# Fitting a helical minibinder to an ArsR-type domain

The site on this bacterial HTH arsR-type domain-containing protein poses a problem of mixed chemistry. Its helices and strands set hydroxyls and charges right beside aliphatic and aromatic side chains, so a binder must cover greasy surface while compensating the polar groups it takes away from water.

Target sequence: MRLKHFNVSFGEQVFKALGDESRIRILNLLQKNKEMCISDIEQVLDFTQTKTSRHLIYLKNSGLVSFRRVDNWVYYFLRDETADLLNQVFNYLEKDDVLIKDQNTYLVLYSNRELAVNKLHNRKWVAAP

Starting minibinder, 90 residues: SEEDRRVYRRLLRRVERISRRFRREPSTDEVVLAYGRRFARLFFEFLAYEGEPDDAAFVRENLDSEDFLFIAVDSRYGFYRRLRRLLEEA

This is the structural model for those sequences.
């Protein structure tokens, strides 16, 4: 209810968050794939950990994303309060080559079982004995 | 270089050891944050070695941020993968 009544202050935060190409690319992946861990976002977008961290923290503080923990893993997802707005944003961007490529990269890596989410579903993180 | 291989191998073994201990711990927020701090310190050591002062400072400034520490614990998989690649290339 509270966030469905955008005021100018909250609207400013949302639009500032959208004013960055790297954050738009992160938001697109989250909108299309529901949730992702930071390692998979890093791998798909070819971002460093610190670049991904800076933007995810920004998006969380702006009210666009949240996270949940499943065991010792953290998954990021879009908050419901802006879902309709972001759906419209990505409808207008549906033919953008960069965003299309990002999602195709995700789908290829997922299909080839190269993402961390694939390793978690196989019970074991490869690095940990 | 040979120095790079030694550094990456040492960091890799520490990630492996800490990850094994973490899996045996309960999944309370306190434990996750404590291990996030341990992984963040490894990220800092790596970034300092790579000569990335802005990113190293970012990590240092966020060692008390719960949001960052949750991210840091999750990033251990990507960090391990990156260290393995660097070791193979060194």
């Amino acid at each position: 209810m509270r966030l469905k009544h955008f005021n100018v202050s909250f609207g400013e935060q949302v639009f500032k968050a959208l004013g960055d190409e790297s954050r738009i690319r992160i938001l697109n992946l989250l909108q299309k794939n529901k949730e992702m861990c930071i390692s998979d976002i890093e791998q798909v977008l070819d971002f460093t950990q610190t670049k991904t961290s800076r933007h995810l923290i920004y998006l969380k503080n702006s009210g666009l994303v949240s996270f949940r923990r499943v065991d010792n893993w953290v998954y990021y997802f879009l908050r419901d309060e802006t879902a309709d707005l972001l759906n419209q944003v990505f409808n207008y961007l549906e033919k953008d080559d960069v965003l299309i490529k990002d999602q195709n990269t995700y789908l290829v890596l997922y299909s080839n079982r190269e993402l961390a989410v694939n390793k978690l579903h196989n019970r074991k993180w490869v690095a940990a004995p | 270089s040979e120095e790079d291989r030694r550094v990456y191998r040492r960091l890799l073994r520490r990630v492996e050891r800490i990850s094994r201990r973490f899996r045996r711990e309960p999944s309370t927020d306190e434990v996750v944050l404590a291990y996030g701090r341990r992984f963040a310190r490894l990220f800092f050591e790596f970034l300092a070695y790579e000569g990335e002062p802005d990113d190293a400072a970012f990590v240092r400034e966020n060692l008390d941020s719960e949001d960052f520490l949750f991210i840091a614990v999750d990033s251990r998989y990507g960090f391990y993968r990156r260290l393995r690649r660097l070791l193979e290339e060194a």

None of these binders has been made or assayed; structures and outcomes alike are computed. Each design is compared with the baseline, the best sequence up to that point.

## 1. Asp55→Ser

Asp55→Ser is predicted to be strongly destabilizing for binding. In binder helix 3, the aspartate hydrogen-bonds to target Thr50 and forms a salt bridge with target Arg54. Serine is shorter and uncharged, which may be why no convincing complex emerges. Aspartate stays.

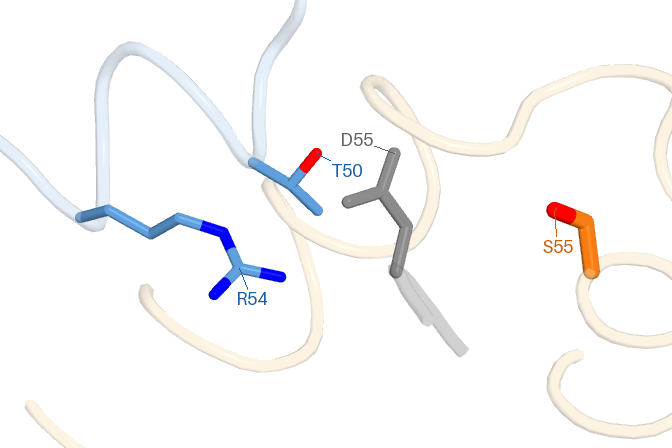
Asp55→Ser overlaid on the earlier pose near target Thr50 and Arg54, with the old side chain gray, the new one orange and target residues blue. Here and below, any dashes link polar atoms that lie close in one sampled model; a bond that most other predictions lack is treated as absent in the text.

## 2. Ser19→Leu

The modeling suggests that Ser19→Leu loosens binding greatly relative to the baseline. This serine in binder helix 1 has no consistent target partner, yet the leucine design cannot be placed reliably. The contacts do not explain the loss, and the swap is dropped.

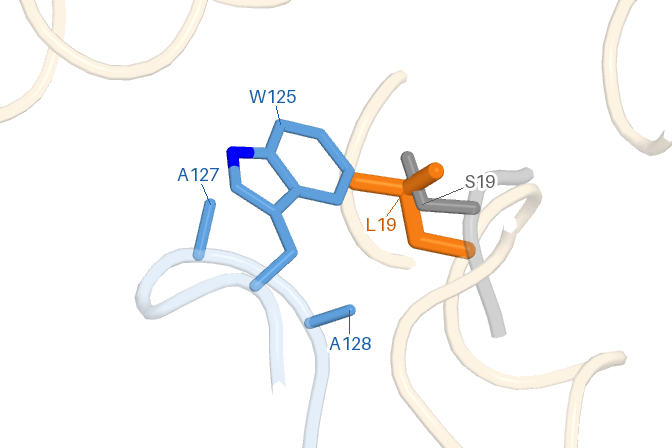
Ser19→Leu overlaid on the earlier pose, with target Trp125, Ala127 and Ala128.

## 3. Phe43→Tyr

By prediction, Phe43→Tyr probably boosts affinity. The ring in binder helix 2 already rests against target Gln49, and as tyrosine it also reaches target Thr50. A hydroxyl-tipped ring plausibly suits this polar patch, although no new hydrogen bond appears. Binder Asp74 gives up a backbone hydrogen bond to target Ser39, but this design becomes the baseline.

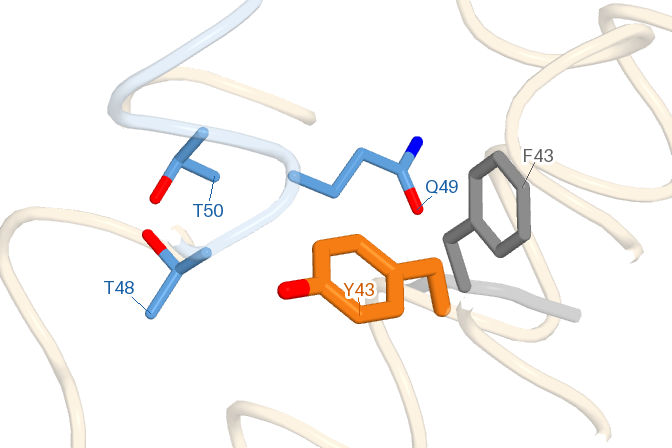
Phe43→Tyr with target Thr48, Gln49 and Thr50.

## 4. Asp74→Ala

With Asp74→Ala, predicted binding is sharply diminished. From binder helix 4, the aspartate hydrogen-bonds to the backbone of target Ile38 and lies against target Trp73 and Val74. Alanine yields no dependable docking, probably because a methyl cannot replace a carboxylate as partner to a backbone amide. The baseline stands.

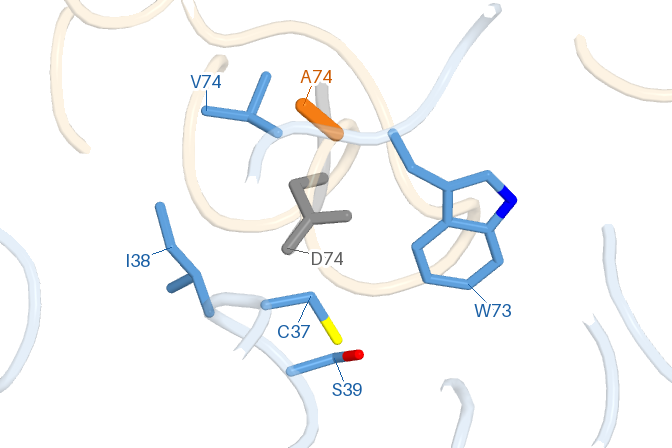
Asp74→Ala overlaid on the earlier pose, with target Ile38, Ser39, Trp73 and Val74.

## 5. Ser27→Ala

Ser27→Ala is computed to be roughly neutral for binding. This binder loop residue loses a hydrogen bond to target Asn72 but keeps its backbone bond to target Arg69 and its contact with target Asp71. Binder Tyr77 and Tyr80 also shed contacts near the target's C-terminus. The hydroxyl looks dispensable, but with nothing gained, serine remains.

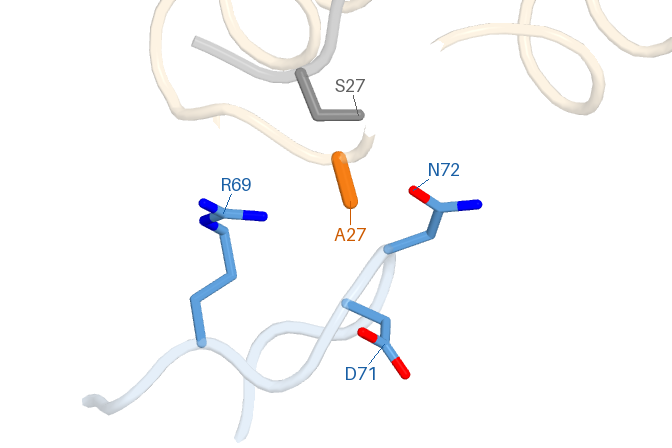
Ser27→Ala with target Arg69, Asp71 and Asn72.

## 6. Asp29→Glu

The modeled complex suggests that Asp29→Glu loosens binding. The salt bridge from binder helix 2 to target Arg69 survives, but the binder moves: its Phe22 and Ser27 leave target Arg69, Asp71 and Asn72, while its helix 1 meets target Trp125 and Val126. The extra methylene may preserve the ion pair at the expense of its neighbors. Aspartate is retained.

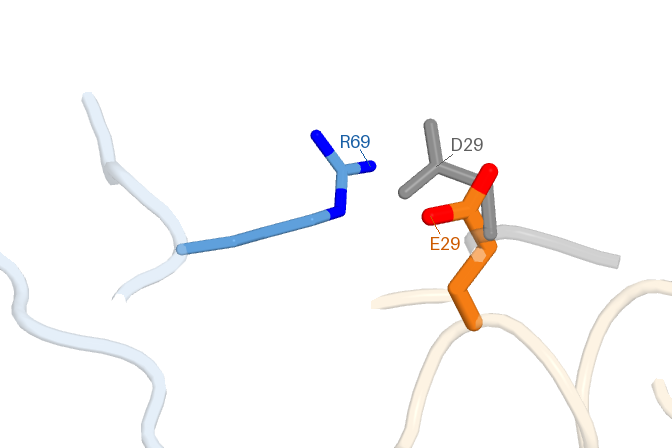
Asp29→Glu with target Arg69.

## 7. Phe58→Asn

According to the model, Phe58→Asn probably lowers affinity. The ring in binder helix 3 spans target Thr50, Ser53 and Arg54. Asparagine instead touches target Tyr58 and hydrogen-bonds to target Asn61, in a repositioned complex where binder Phe22 and Ser27 again lose contacts. The broad ring seems to help set the register, and it stays.

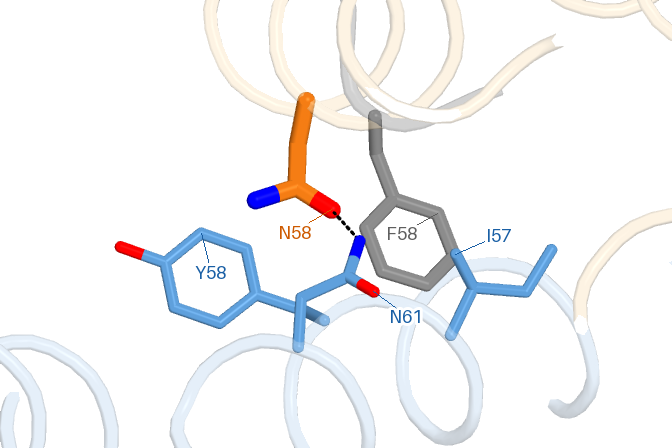
Phe58→Asn with the old binder overlaid on the new pose, beside target Ile57, Tyr58 and Asn61.

## 8. Ile71→Gln

With Ile71→Gln, predicted binding is enhanced. Isoleucine in binder helix 4 sits among target Ile38, Ser53, Ile57 and Tyr76. Glutamine still leans on Ile38 and Ser53, and now hydrogen-bonds to Ser53 and Tyr76, while binder Asp74 gains a bond to target Ser39. Satisfying the hydroxyls of this partly greasy pocket apparently outweighs some lost nonpolar contact nearby. Gln71 joins the baseline.

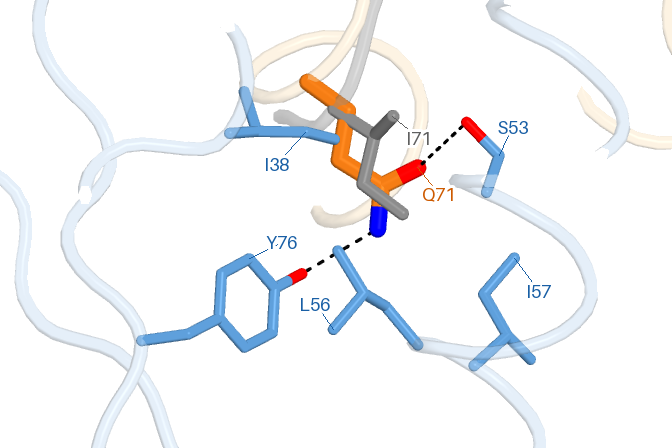
Ile71→Gln with target Ile38, Ser53, Leu56, Ile57 and Tyr76.

## 9. Val32→Glu/Gln71→Met

Val32→Glu/Gln71→Met is predicted to be destabilizing for binding. In binder helix 2, valine only grazes target Arg69 and Asp71, whereas glutamate meets target Asn72. Methionine adds packing against target Leu56 and Ile57 but forfeits the bonds to target Ser53 and Tyr76, and binder Asp74 loses its bonds to target Ser39. Lost hydrogen bonding is a plausible cause, though the swaps cannot be separated. Neither is kept.

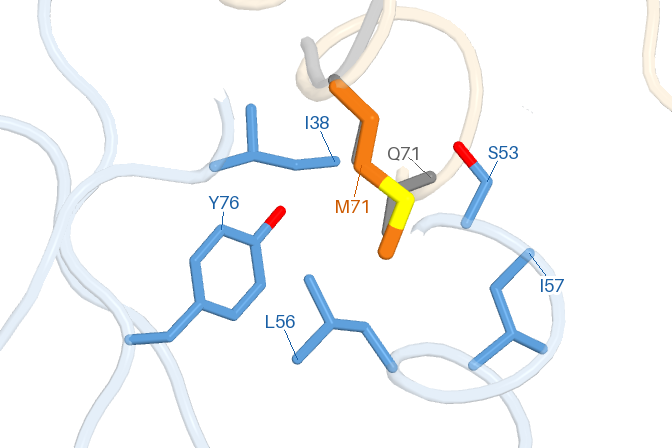
Gln71→Met with target Ile38, Ser53, Leu56, Ile57 and Tyr76.

## 10. Tyr43→Gln

In the modeled complex, Tyr43→Gln loosens binding greatly. Where the binder's tyrosine covers target Gln49 and Thr50, glutamine merely brushes Gln49. Packing gained elsewhere does not compensate, suggesting that a flexible polar group cannot stand in for the ring. Tyrosine stays.

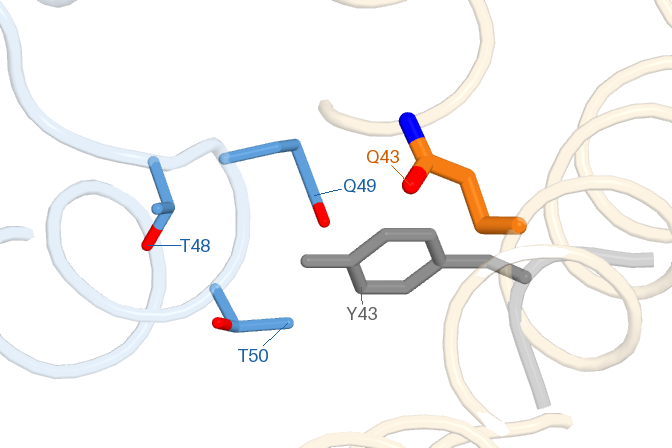
Tyr43→Gln with target Thr48, Gln49 and Thr50.

## 11. Arg81→Tyr

By prediction, Arg81→Tyr probably leaves affinity about where it is. Arginine in binder helix 4 hydrogen-bonds to target Gln43, while tyrosine lies against target Arg123 instead. Either the exchange is even or neither contact matters much. The baseline keeps arginine.

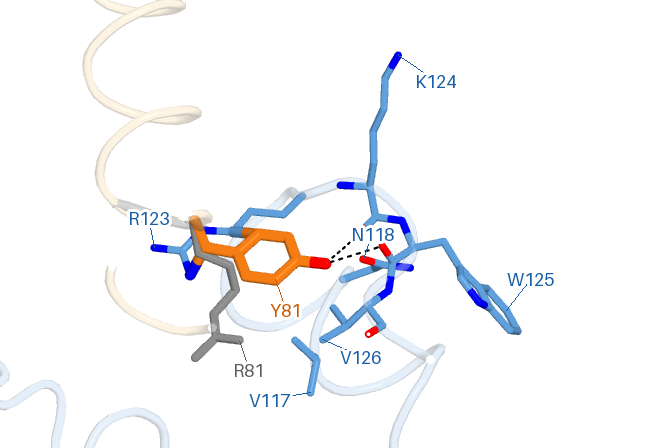
Arg81→Tyr with the old binder overlaid on the new pose, beside target Arg123, Lys124 and Trp125.

## 12. Asp55→Leu

With Asp55→Leu, computed binding is severely diminished. Leucine branches much like the binder's aspartate but can neither hydrogen-bond to target Thr50 nor pair with target Arg54, and no trustworthy arrangement results. Taken with serine, this points to a need for the carboxylate itself. The swap is discarded.

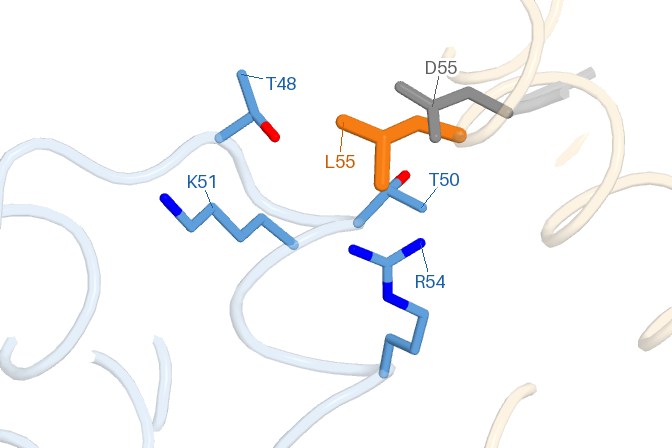
Asp55→Leu with target Thr48, Thr50, Lys51 and Arg54.

## 13. Tyr43→Asn

Tyr43→Asn is predicted to be strongly destabilizing for binding. Without the ring over target Gln49 and Thr50, the binder finds no well-defined placement. Both amides thus fare badly here, consistent with a need for aromatic surface. The baseline is unchanged.

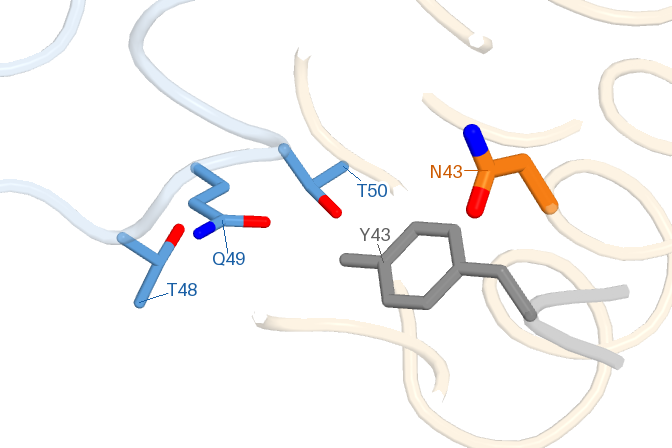
Tyr43→Asn with target Thr48, Gln49 and Thr50.

## 14. Ser27→Gln/Ser75→Leu

The modeled complex suggests that Ser27→Gln/Ser75→Leu tightens binding. In the binder loop, glutamine touches target Asp71 just as serine does. In binder helix 4, leucine trades serine's hydrogen bond to target Glu42 for packing across target Ile38, Glu42 and Gln49, and binder Phe68 regains target Ile57. Added burial by leucine is a tempting explanation, but neither swap is tried alone. Both enter the baseline.

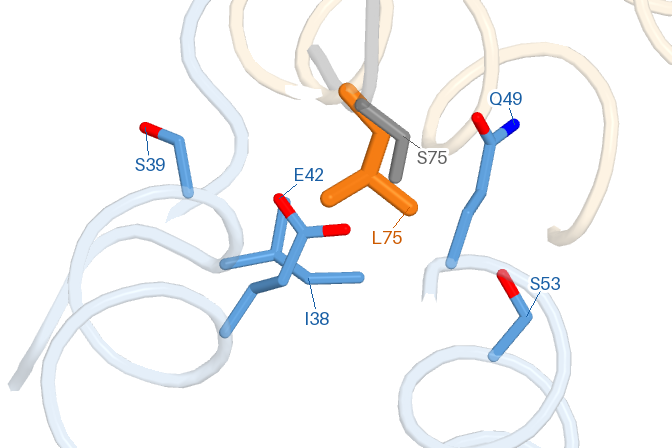
Ser75→Leu with target Ile38, Ser39, Glu42, Gln49 and Ser53.

## 15. Tyr80→Arg

According to the model, Tyr80→Arg probably lowers affinity. Tyrosine in binder helix 4 rests on target Ala128 and Pro129, whereas arginine finds no lasting partner, and binder Ser19 and Gln27 lose contacts too. The target's nonpolar terminal side chains presumably prefer a ring to a charge. Tyrosine is retained.

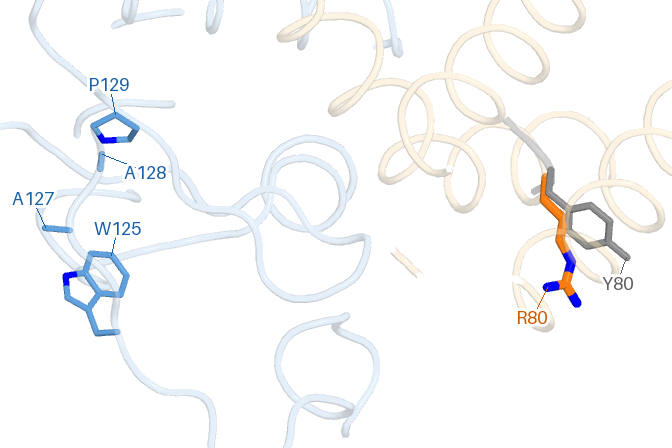
Tyr80→Arg with target Trp125, Ala127, Ala128 and Pro129.

## 16. Phe70→Asp

With Phe70→Asp, expected binding is sharply diminished. The phenylalanine in binder helix 4 lies on Phe67 and Arg69 of the target's strand surface. Aspartate could in principle pair with that arginine, yet no credible complex forms, likely because the broad nonpolar face is gone. The swap is dropped.

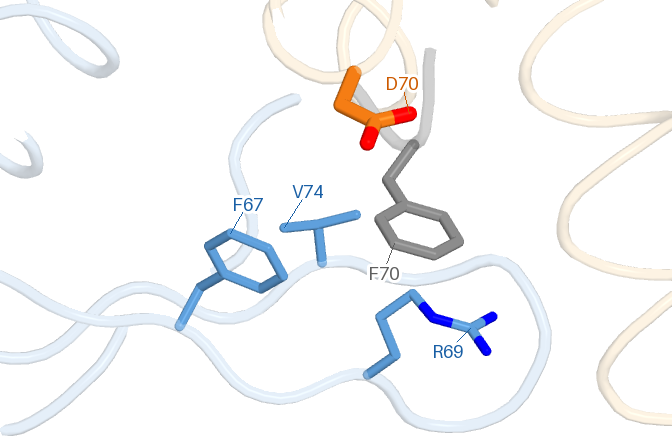
Phe70→Asp overlaid on the earlier pose, with target Phe67, Arg69 and Val74.

## 17. Phe70→Trp

Phe70→Trp is computed to be strongly destabilizing for binding. Tryptophan keeps target Arg69 but loses target Phe67, and binder Gln27 leaves target Asp71. Aromatic character alone seems insufficient, with the larger indole perhaps unable to sit as the phenyl does. Phenylalanine stays.

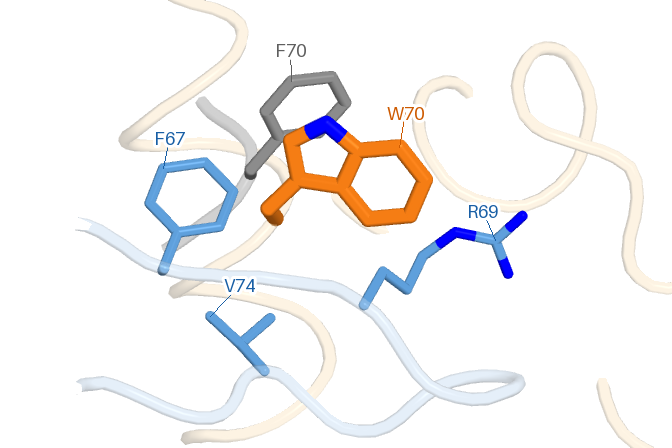
Phe70→Trp with target Phe67, Arg69 and Val74.

## 18. Gly78→Asn

In the modeled complex, Gly78→Asn tightens binding. Glycine in binder helix 4 scarcely reaches target Glu42, while asparagine packs against target Ser39 and Glu42, hydrogen-bonding to the serine's backbone and to the glutamate. Binder Leu75 picks up target Ser39, binder Gln27 exchanges target Asp71 for a bond to target Asn72, and binder Tyr80 loses target Ala128. The amide appears to fill a vacant polar spot, and it is kept.

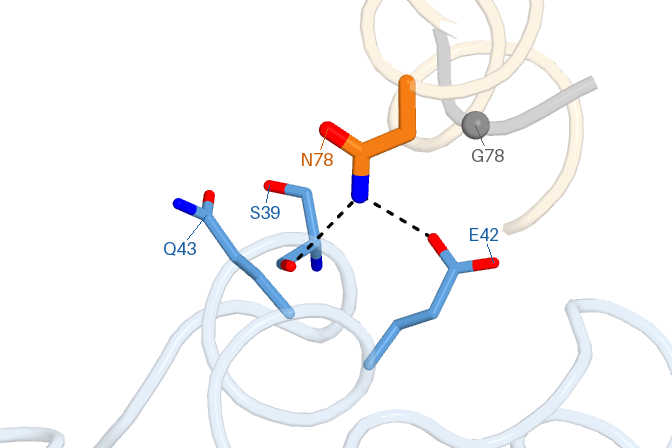
Gly78→Asn with target Ser39, Glu42 and Gln43.

## The resulting binder and what the target wants

The best design overall carries Ser27→Gln/Phe43→Tyr/Ile71→Gln/Ser75→Leu/Gly78→Asn. It is predicted to bind far better than the start, through a confidently modeled interface.

Final sequence: SEEDRRVYRRLLRRVERISRRFRREPQTDEVVLAYGRRFARLYFEFLAYEGEPDDAAFVRENLDSEDFLFQAVDLRYNFYRRLRRLLEEA

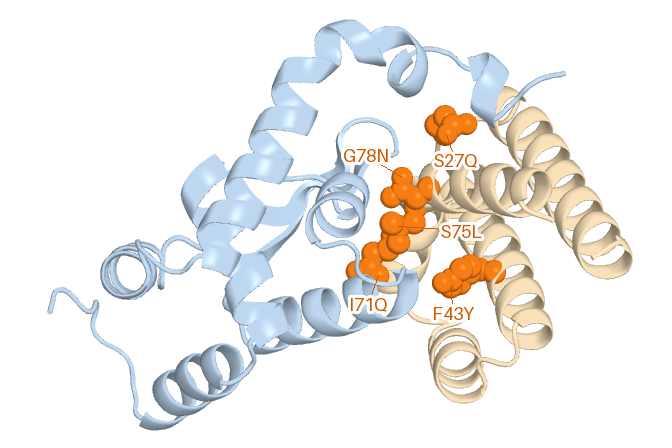
The whole final complex, with the target pale blue, the binder pale orange and side chains that differ from the start as orange spheres.

The predictions favor an interface carried by binder helix 4, with polar groups placed where the target offers partners. Binder Gln71 meets the hydroxyls of target Ser53 and Tyr76, binder Asp74 engages the target backbone around Ile38 and Ser39, and binder Asn78 links target Ser39 and Glu42. Binder Leu75 packs alongside, although its predicted benefit is seen only together with binder Gln27.

Around this center, they favor well-fitted rings on the binder: Tyr43 over target Gln49 and Thr50, Phe58 across target Thr50, Ser53 and Arg54, Phe70 on target Phe67 and Arg69, and more peripherally Tyr80 by the target's C-terminus. They also favor short acids, with binder Asp55 near target Thr50 and Arg54 and binder Asp29 paired with target Arg69.

On the binder, positions 27 and 81 look tolerant. The predictions argue against removing the carboxylates at 55 and 74, lengthening the one at 29, exchanging interface rings for amides or charges, enlarging Phe70 to tryptophan, or putting leucine at 19.